# A minibinder for a Verrucomicrobiota PAS domain-containing protein

Our target is a PAS domain-containing protein from Verrucomicrobiota.

Target sequence, possibly a single domain: MPEYDKLLQIKLPEALESAIDGIDRSYDLPKQLLDADVSEFEELDCCVFAYFDRDDIFYLNQEGRKLLDMRRSSLDERGRSSPPIFWLEDDAALRAADDFATRRQQPVQGARELVTLSWGKTWLHGTKYPIRSLQGQTIAILFAGYEIPPSRQIKLVAEHYRDTQFGIGEN

Starting binder: GLGDYLPDDSAIIRVFLDLRRYLRENGTSYTADEMKDLFRKFASGDPEVYEYFTYNFENDPDFLRDLVEILRDVFGVDVELRD

The two are predicted to dock like this:
């Protein structure tokens, strides 16, 4: 394991796996996740979001929405104001993690995700869970994790840059 | 605080690229304070990057070491930190 991963040990809420199992037997993912009566993800102490494709996020829990708004007041005082956004970066390395979860139909632990928010970009660290239909096909991915402290993100920025250069033959 | 805010990735990478060029031309042996000054110098064109470096140099004792490791591992420049 890279030294970074050792320093950012992640312990996800115990209720998460049980909540994931409940989804696998559900008939309508957006309705189930957005329904207040089935909000097993809504109040978890981690950021949770779910997507059919990287450009089709259909759920973001309370902690995820707090992250979206966390620095807005500071940025608004500097004259920056924009509607809330939460987008996944379109990147081959990040997409490869999604492909791996989909093909293996198993969680991908230690996954990283780069999100674009209204106030900037930030890295999350967590687990990607493939969500399966009753027929057993992966139909969505659910991410659960935490924002990496900004001081610790600089290594990720650099490593991501290096990884995007890998196919050019320069290092 | 503002130091809890990661600046734009491309702005950060440009600092490393400019600093790599400088180090290749001017040598790679510096004190910790000199090296922090160099990072701030090359970040000075972007206030958010400058504030990020300044804040984290003061609040994260491992931050400079992480930056030096990045120079070595990603940018291929091996900086010697002197006492």
């Amino acid at each position: 394991m890279p030294e970074y991963d050792k320093l950012l040990q992640i312990k996800l809420p115990e209720a998460l796996e049980s909540a994931i199992d409940g989804i696998d037997r559900s008939y309508d993912l957006p309705k189930q996740l957005l329904d207040a009566d089935v909000s097993e993800f809504e109040e978890l102490d981690c950021c949770v979001f779910a997507y059919f494709d990287r450009d089709d996020i259909f759920y973001l829990n309370q902690e995820g929405r707090k992250l979206l708004d966390m620095r807005r007041s500071s940025l608004d005082e500097r004259g920056r104001s924009s509607p809330p956004i939460f987008w996944l970066e379109d990147d081959a390395a990040l997409r490869a993690a999604d492909d791996f979860a989909t093909r293996r139909q198993q969680p991908v632990q230690g996954a990283r995700e780069l999100v674009t928010l209204s106030w900037g970009k930030t890295w999350l660290h967590g687990t990607k869970y493939p969500i399966r239909s009753l027929q057993g096909q992966t139909i969505a991915i659910l991410f659960a994790g935490y924002e990496i402290p900004p001081s610790r993100q600089i290594k990720l920025v650099a490593e991501h840059y290096r990884d995007t250069q890998f196919g050019i033959g320069e290092n | 605080g503002l130091g809890d805010y990661l600046p734009d990735d491309s702005a950060i990478i440009r600092v490393f690229l400019d600093l790599r060029r400088y180090l290749r031309e001017n040598g790679t042996s510096y004190t910790a304070d000199e090296m922090k000054d160099l990072f701030r110098k090359f970040a000075s064109g972007d206030p958010e990057v400058y504030e990020y470096f300044t804040y984290n140099f003061e609040n994260d004792p491992d931050f400079l070491r992480d930056l030096v490791e990045i120079l070595r591992d990603v940018f291929g420049v091996d900086v010697e930190l002197r006492d």

Every structure here is computed, and every effect on binding is a prediction drawn from the modelled interface, with nothing measured.

## The contacts around target I154

We begin with three swaps in the binder, F16Y+L67M+I70Y, and they are expected to hurt badly. All three original side chains rest against target I154, and binder I70 also reaches target K155 and A158. The variant cannot be placed reliably on the target. Added hydroxyls and bulk may disturb a snug hydrophobic cluster, though we can't single out one swap. The starting design remains the reference, our name for the best design so far, on which each step builds.

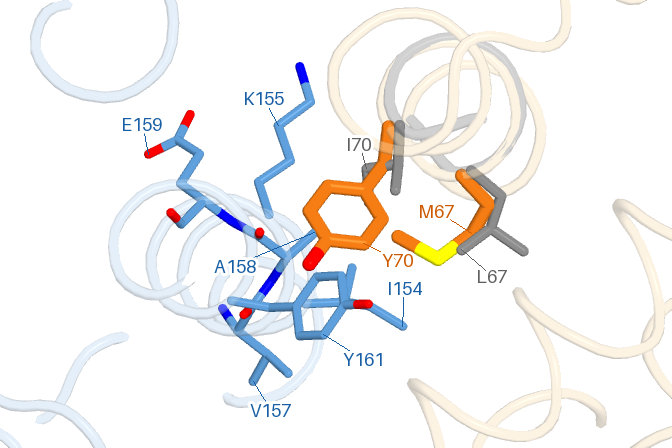
I70Y+L67M laid onto the reference pose near target I154, K155 and A158, with old side chains gray, new ones orange and target residues blue. Dashes in these pictures mark polar contacts in a single prediction; the description keeps to bonds found in a majority of the models.

Next comes G3F+N56V, which is expected to hurt. Binder G3 has no lasting contact, and phenylalanine there only grazes target P150. Binder N56 sits against target S151, which valine hardly reaches, and binder D60 loses its hydrogen bond to that same serine. The cost plausibly comes from loosening this small polar patch.

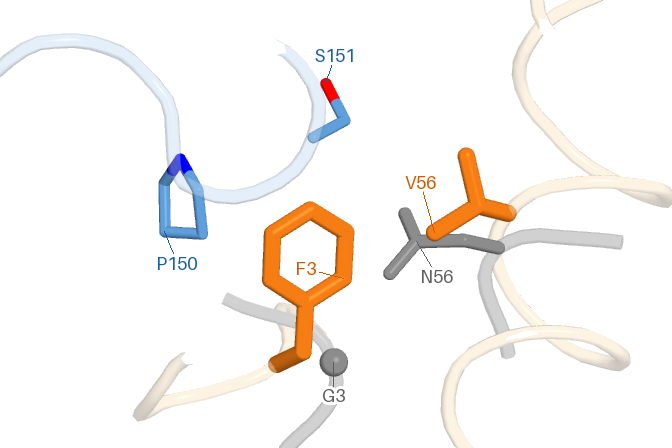
G3F+N56V beside target P150 and S151.

What about L6M+F16Q+I70Q? This is expected to hurt a great deal. In the reference, binder L6 lies on target Q153 and V157, while binder F16 and I70 share target I154. We get no trustworthy placement for the variant, but two polar amides would probably make poor partners for that isoleucine.

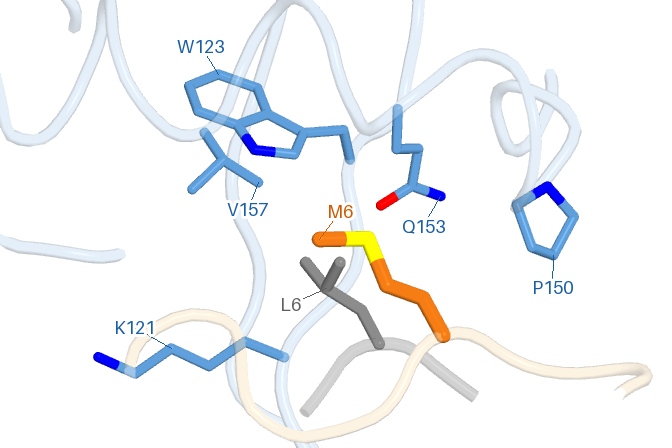
L6M with target K121, W123, Q153 and V157.

Now take D66R+I70K+F75Y, expected to hurt severely. Binder D66 forms salt bridges with target R152 and K155, binder I70 covers target I154, and binder F75 meets target Y161. The new contacts are unknown because the pose is uncertain. Repulsion is a reasonable guess, since we have put two positive charges beside a basic stretch of the target.

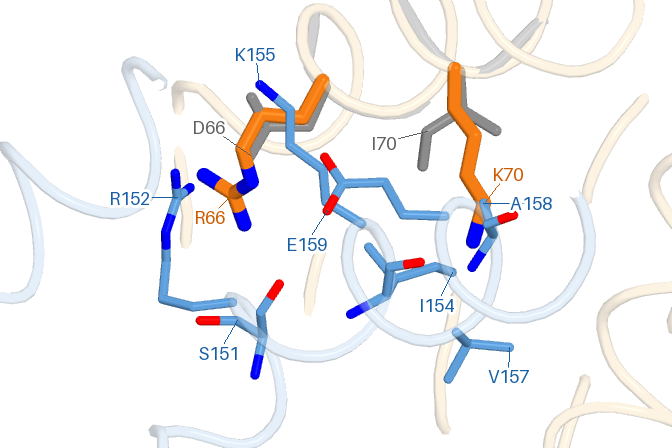
D66R+I70K overlaid on the reference pose, near target R152, I154 and K155.

## The V157–Y161 face of the target and the interface rim

With D9N+I13E, the change is expected to hurt heavily. Both original residues, in the binder's first helix, touch target V157, and I13 extends to target Y161. No dependable pose emerges afterward. Burying a glutamate against those side chains would likely be costly, although D9N may contribute too.

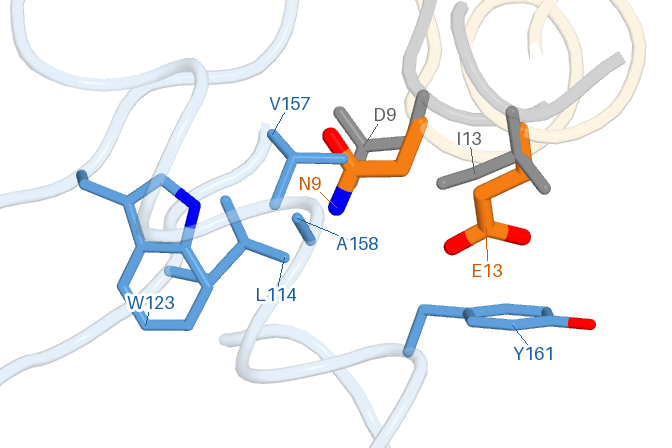
D9N+I13E near target W123, V157 and Y161.

The following step, D4W+D73W+F75Y, is expected to hurt by a wide margin. Beforehand, binder D4 makes a backbone hydrogen bond to target R71, binder D73 skims target R162, and binder F75 leans on target Y161. The variant has no reliable placement, so its contacts can't tell us why it suffers.

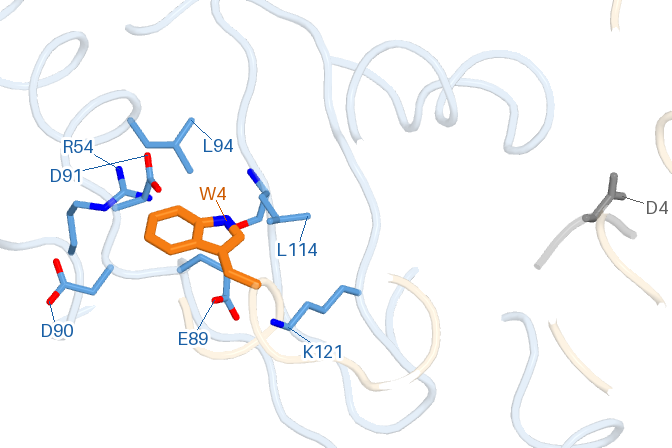
D4W laid onto the reference pose, with target E89, D90, D91 and K121.

Then we have D4E+L6D+V74N, which is expected to hurt. The binder shifts, and its E4 ends up near the like charge of target D91. Binder D6 gives up the leucine's contacts, while binder N74 keeps target A158 but loses R162. Binder Y5 also leaves target R71 and W119. Fresh contacts, such as binder L17 on target Y161, apparently don't compensate.

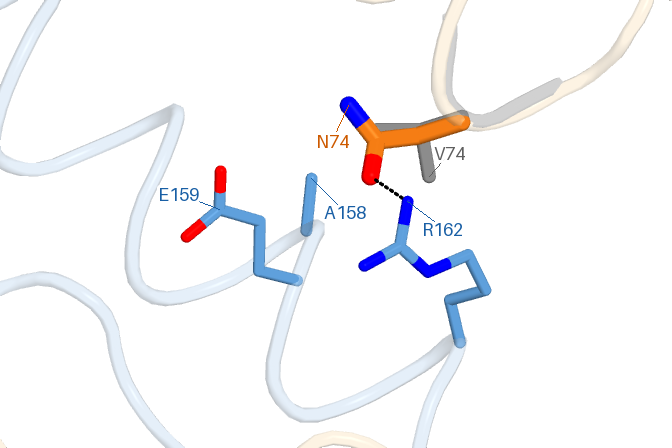
V74N near target A158, E159 and R162, with the old binder laid onto the new pose.

Consider L6D+I70L+V74D: it is expected to hurt greatly. The original side chains all lie along the target helix, between Q153 and R162, and the variant finds no convincing pose. Trading two hydrophobic residues for acids while reshaping a third may be too much at once, but we can't divide the blame.

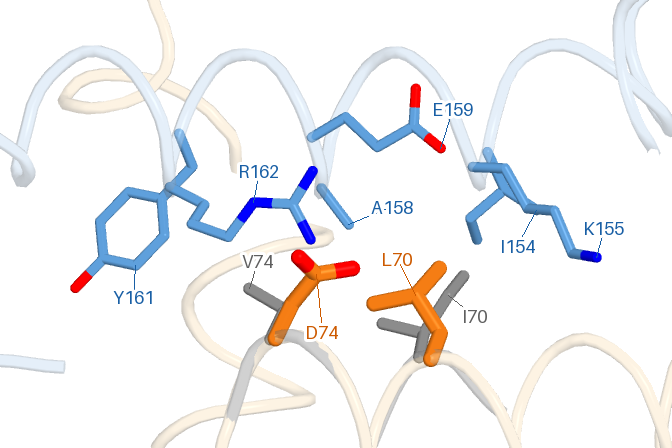
I70L+V74D superimposed on the reference pose, with target I154, K155, A158 and R162.

The pair F63L+E69W is expected to hurt. Binder F63 presses on target I154, whereas the smaller leucine only brushes it and S151. Binder E69 trades its salt bridge with target K155 for tryptophan contacts with target P2 and Y4, and binder V74 loses target R162. Reaching the target's N-terminus seems a poor exchange for contact with its helix. Our reference is still the starting design.

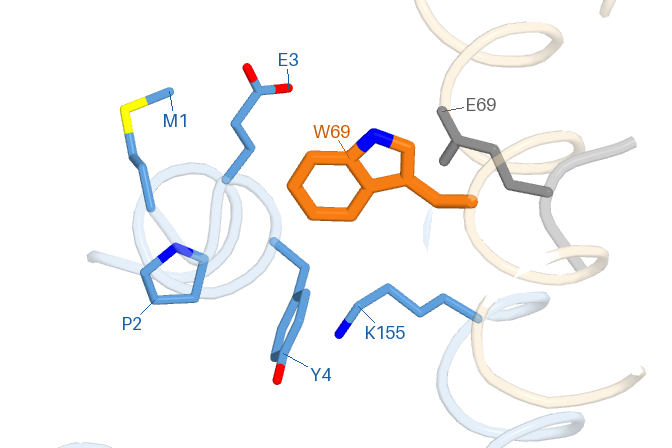
E69W with target P2, Y4 and K155.

## The binder's N-terminal loop

Our next step is D4R+F42Y, and it is expected to help. In place of the aspartate's backbone hydrogen bond to target R71, arginine forms a salt bridge with target E147, hydrogen-bonds to the backbone of target L67 and lies against target P150. The pose shifts: binder Y5 gains target L117 and a hydrogen bond to the target L67 backbone, and binder L6 pairs backbone to backbone with target K121.

Binder position 42 has no stable contact before or after, so the long, positive arginine is the likelier cause, though it isn't tested alone. Both swaps go into the new reference.

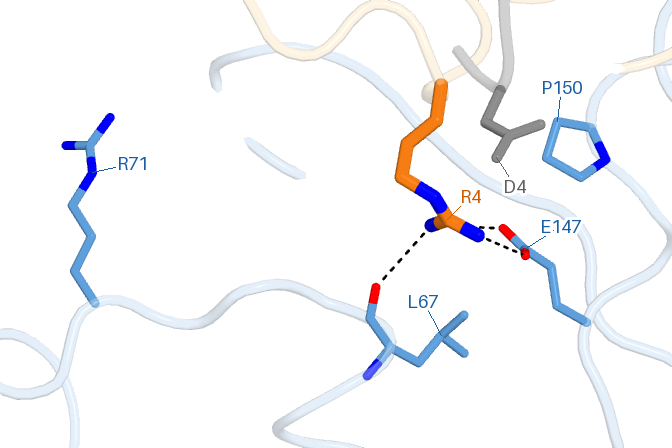
D4R among target L67, R71, E147 and P150.

From there, Y5H+D9F+D60K is expected to hurt sharply. Binder Y5 nestles against target L117 and W119 through T122, but histidine holds no lasting contact. Binder F9 keeps target V157 without the aspartate's salt bridge to target K121, and binder K60 touches target P150 instead of bonding to S151. The binder moves, and its R4 loses target E147. This suggests that the loop's contacts depend on one another.

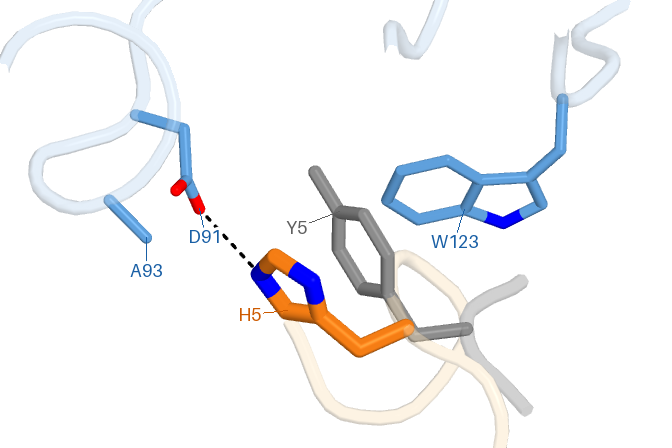
Y5H near target D91, A93 and W123, with the old binder overlaid on the new pose.

How does Y5H+L6M fare? It is expected to hurt badly. Histidine touches target R71 and W119 but lacks the tyrosine's hydrogen bonds and broad coverage. Methionine lies along the target helix without the backbone bond to target K121. The salt bridges from binder R4 and D9 disappear as well, so the loop appears to have come unseated.

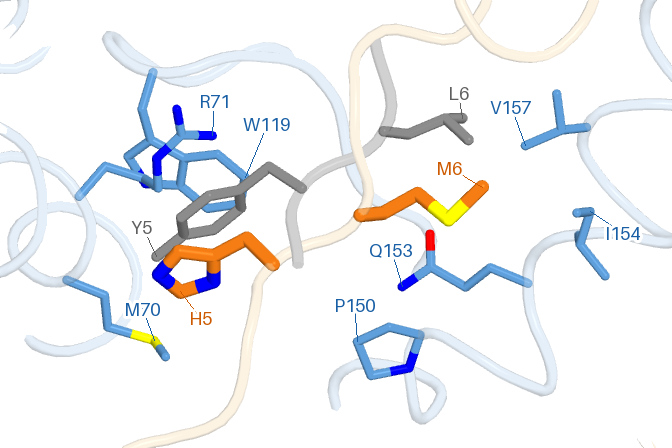
Y5H+L6M beside target R71, W119, Q153 and V157.

Now for L2P+F53L+N59E, which is expected to help. None of the new residues keeps in touch with the target, and binder position 53 actually gives up target I154. Elsewhere, binder L17 gains target Y161, binder F63 gains target P150, and binder D66 hydrogen-bonds to target S151, while binder L6 and I12 shed some packing. Proline might stiffen the loop, but the contacts don't clearly explain the gain. We carry all three swaps forward in the reference.

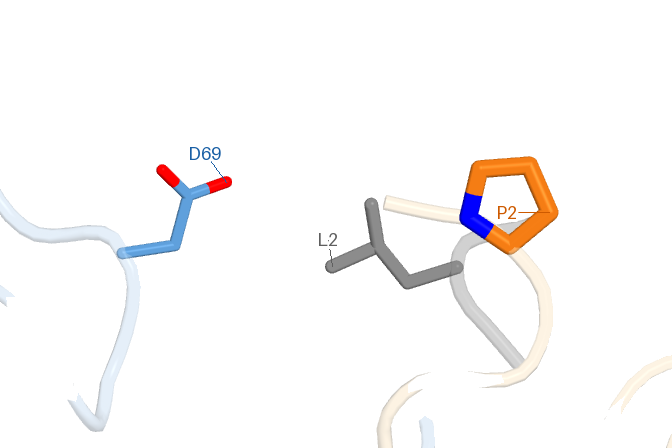
L2P with target D69.

Moving to Y5F+V74D, we expect essentially no change. Phenylalanine loses the hydrogen bond to the target L67 backbone, yet keeps the ring's packing and adds target L68 and K121. Binder D74 stays on target A158 and forms salt bridges with target K155 and R162. Either both swaps are tolerated or a gain offsets a loss. The reference keeps Y5 and V74.

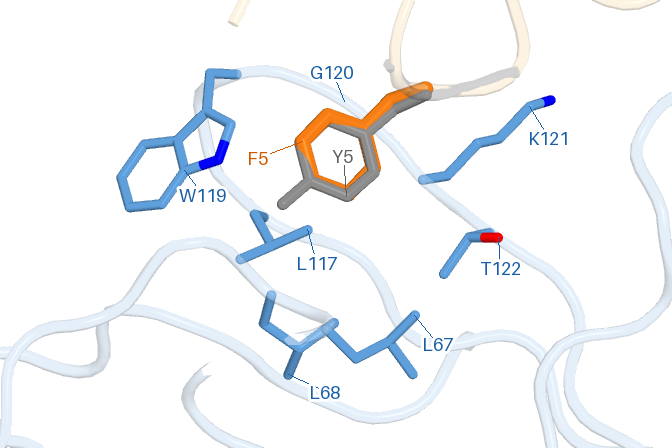
Y5F among target L67, L68, L117, W119 and T122.

The combination Y5A+L6W is expected to hurt. Alanine retains only target G120 from the tyrosine's site. Tryptophan preserves the backbone bond to target K121 and spreads over target W123, Q153, I154 and V157, but binder D9 loses its salt bridge. The extra packing may partly offset the missing ring at position 5, though we can't separate the effects.

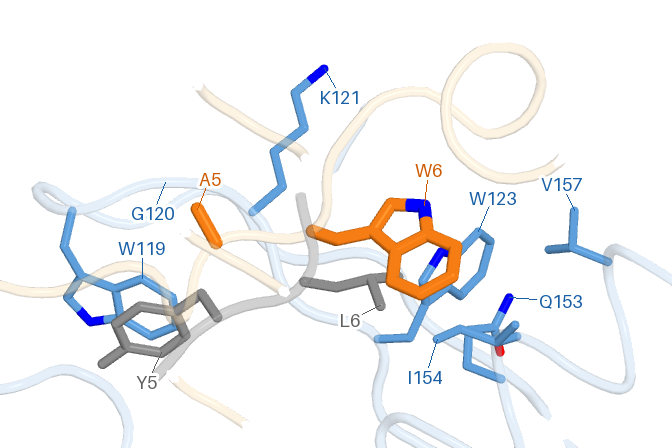
Y5A+L6W near target G120, K121, W123 and V157.

## The binder's first helix and outlying loops

Turning to D9Y+I13L+I70Q, we find it is expected to hurt a great deal. Binder Y9 packs widely and hydrogen-bonds to target W123, but sacrifices the salt bridge to target K121. Binder L13 keeps the isoleucine's partners and adds target I168. Binder Q70 still touches target I154 and bonds to the target K155 backbone. Meanwhile, binder L17, N56 and F63 lose target Y161, P150 and I154, respectively. The new contacts seem to be worth less than the charge pair and packing they displace.

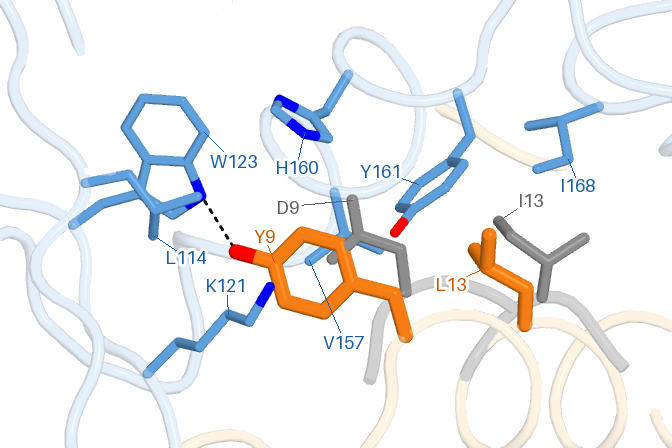
D9Y+I13L with target K121, W123, V157, Y161 and I168.

And G1P+D46N? It is expected to be about neutral. Binder G1 only grazes target D69, and neither P1 nor either residue at binder position 46 holds a contact, which fits the lack of effect. The reference stays as it is.

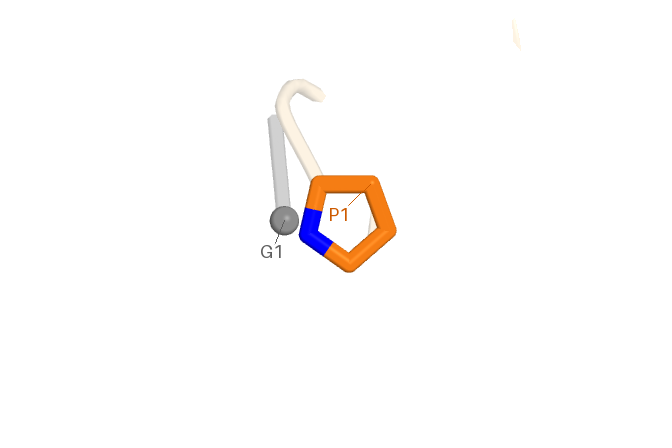
G1P, with no target residue near enough to draw.

## The whole interface

The best design carries L2P+D4R+F42Y+F53L+N59E. Together these swaps are expected to help greatly relative to the start, and the interface is predicted with confidence.

Final binder: GPGRYLPDDSAIIRVFLDLRRYLRENGTSYTADEMKDLFRKYASGDPEVYEYLTYNFEEDPDFLRDLVEILRDVFGVDVELRD

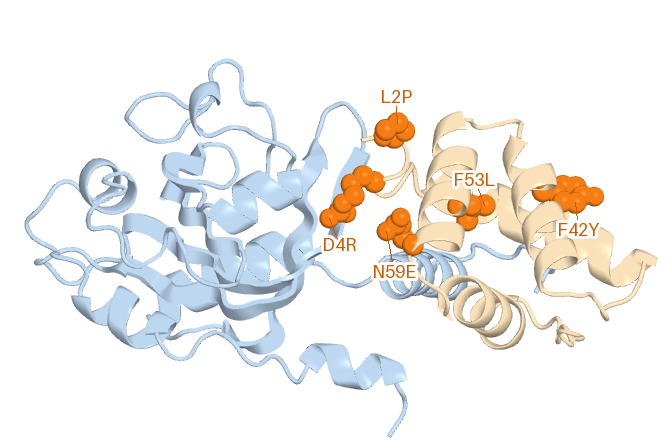
The final complex, with the target pale blue, the binder pale orange and side chains that differ from the start as orange spheres.

So what does this target want? Since swaps always come in groups here, preferences at single positions are inferences. The predictions favor a hydrophobic cradle for the target helix. Binder F16, Y52, F63, L67 and I70 surround target I154, while binder I13, L17, V74 and F75 cover the face bearing target V157, A158 and Y161. At the polar edge, binder N56 meets target P150 and binder D66 bonds to target S151.

They also favor an anchored N-terminal loop on the binder. That means arginine at 4 for target E147, tyrosine or perhaps phenylalanine at 5 against target L117 and W119, and leucine at 6 with its backbone paired to target K121. An acid at binder position 9 engages that same lysine.

The predictions argue against polar or charged replacements at binder positions 13, 16 and 70, and every set that alters I70 is expected to hurt badly, even with leucine. They also discourage histidine or alanine at binder position 5, aspartate at 6, and positive charges facing target R152 and K155. An acid can be tolerated at binder position 74, where it is modelled pairing with target K155 and R162.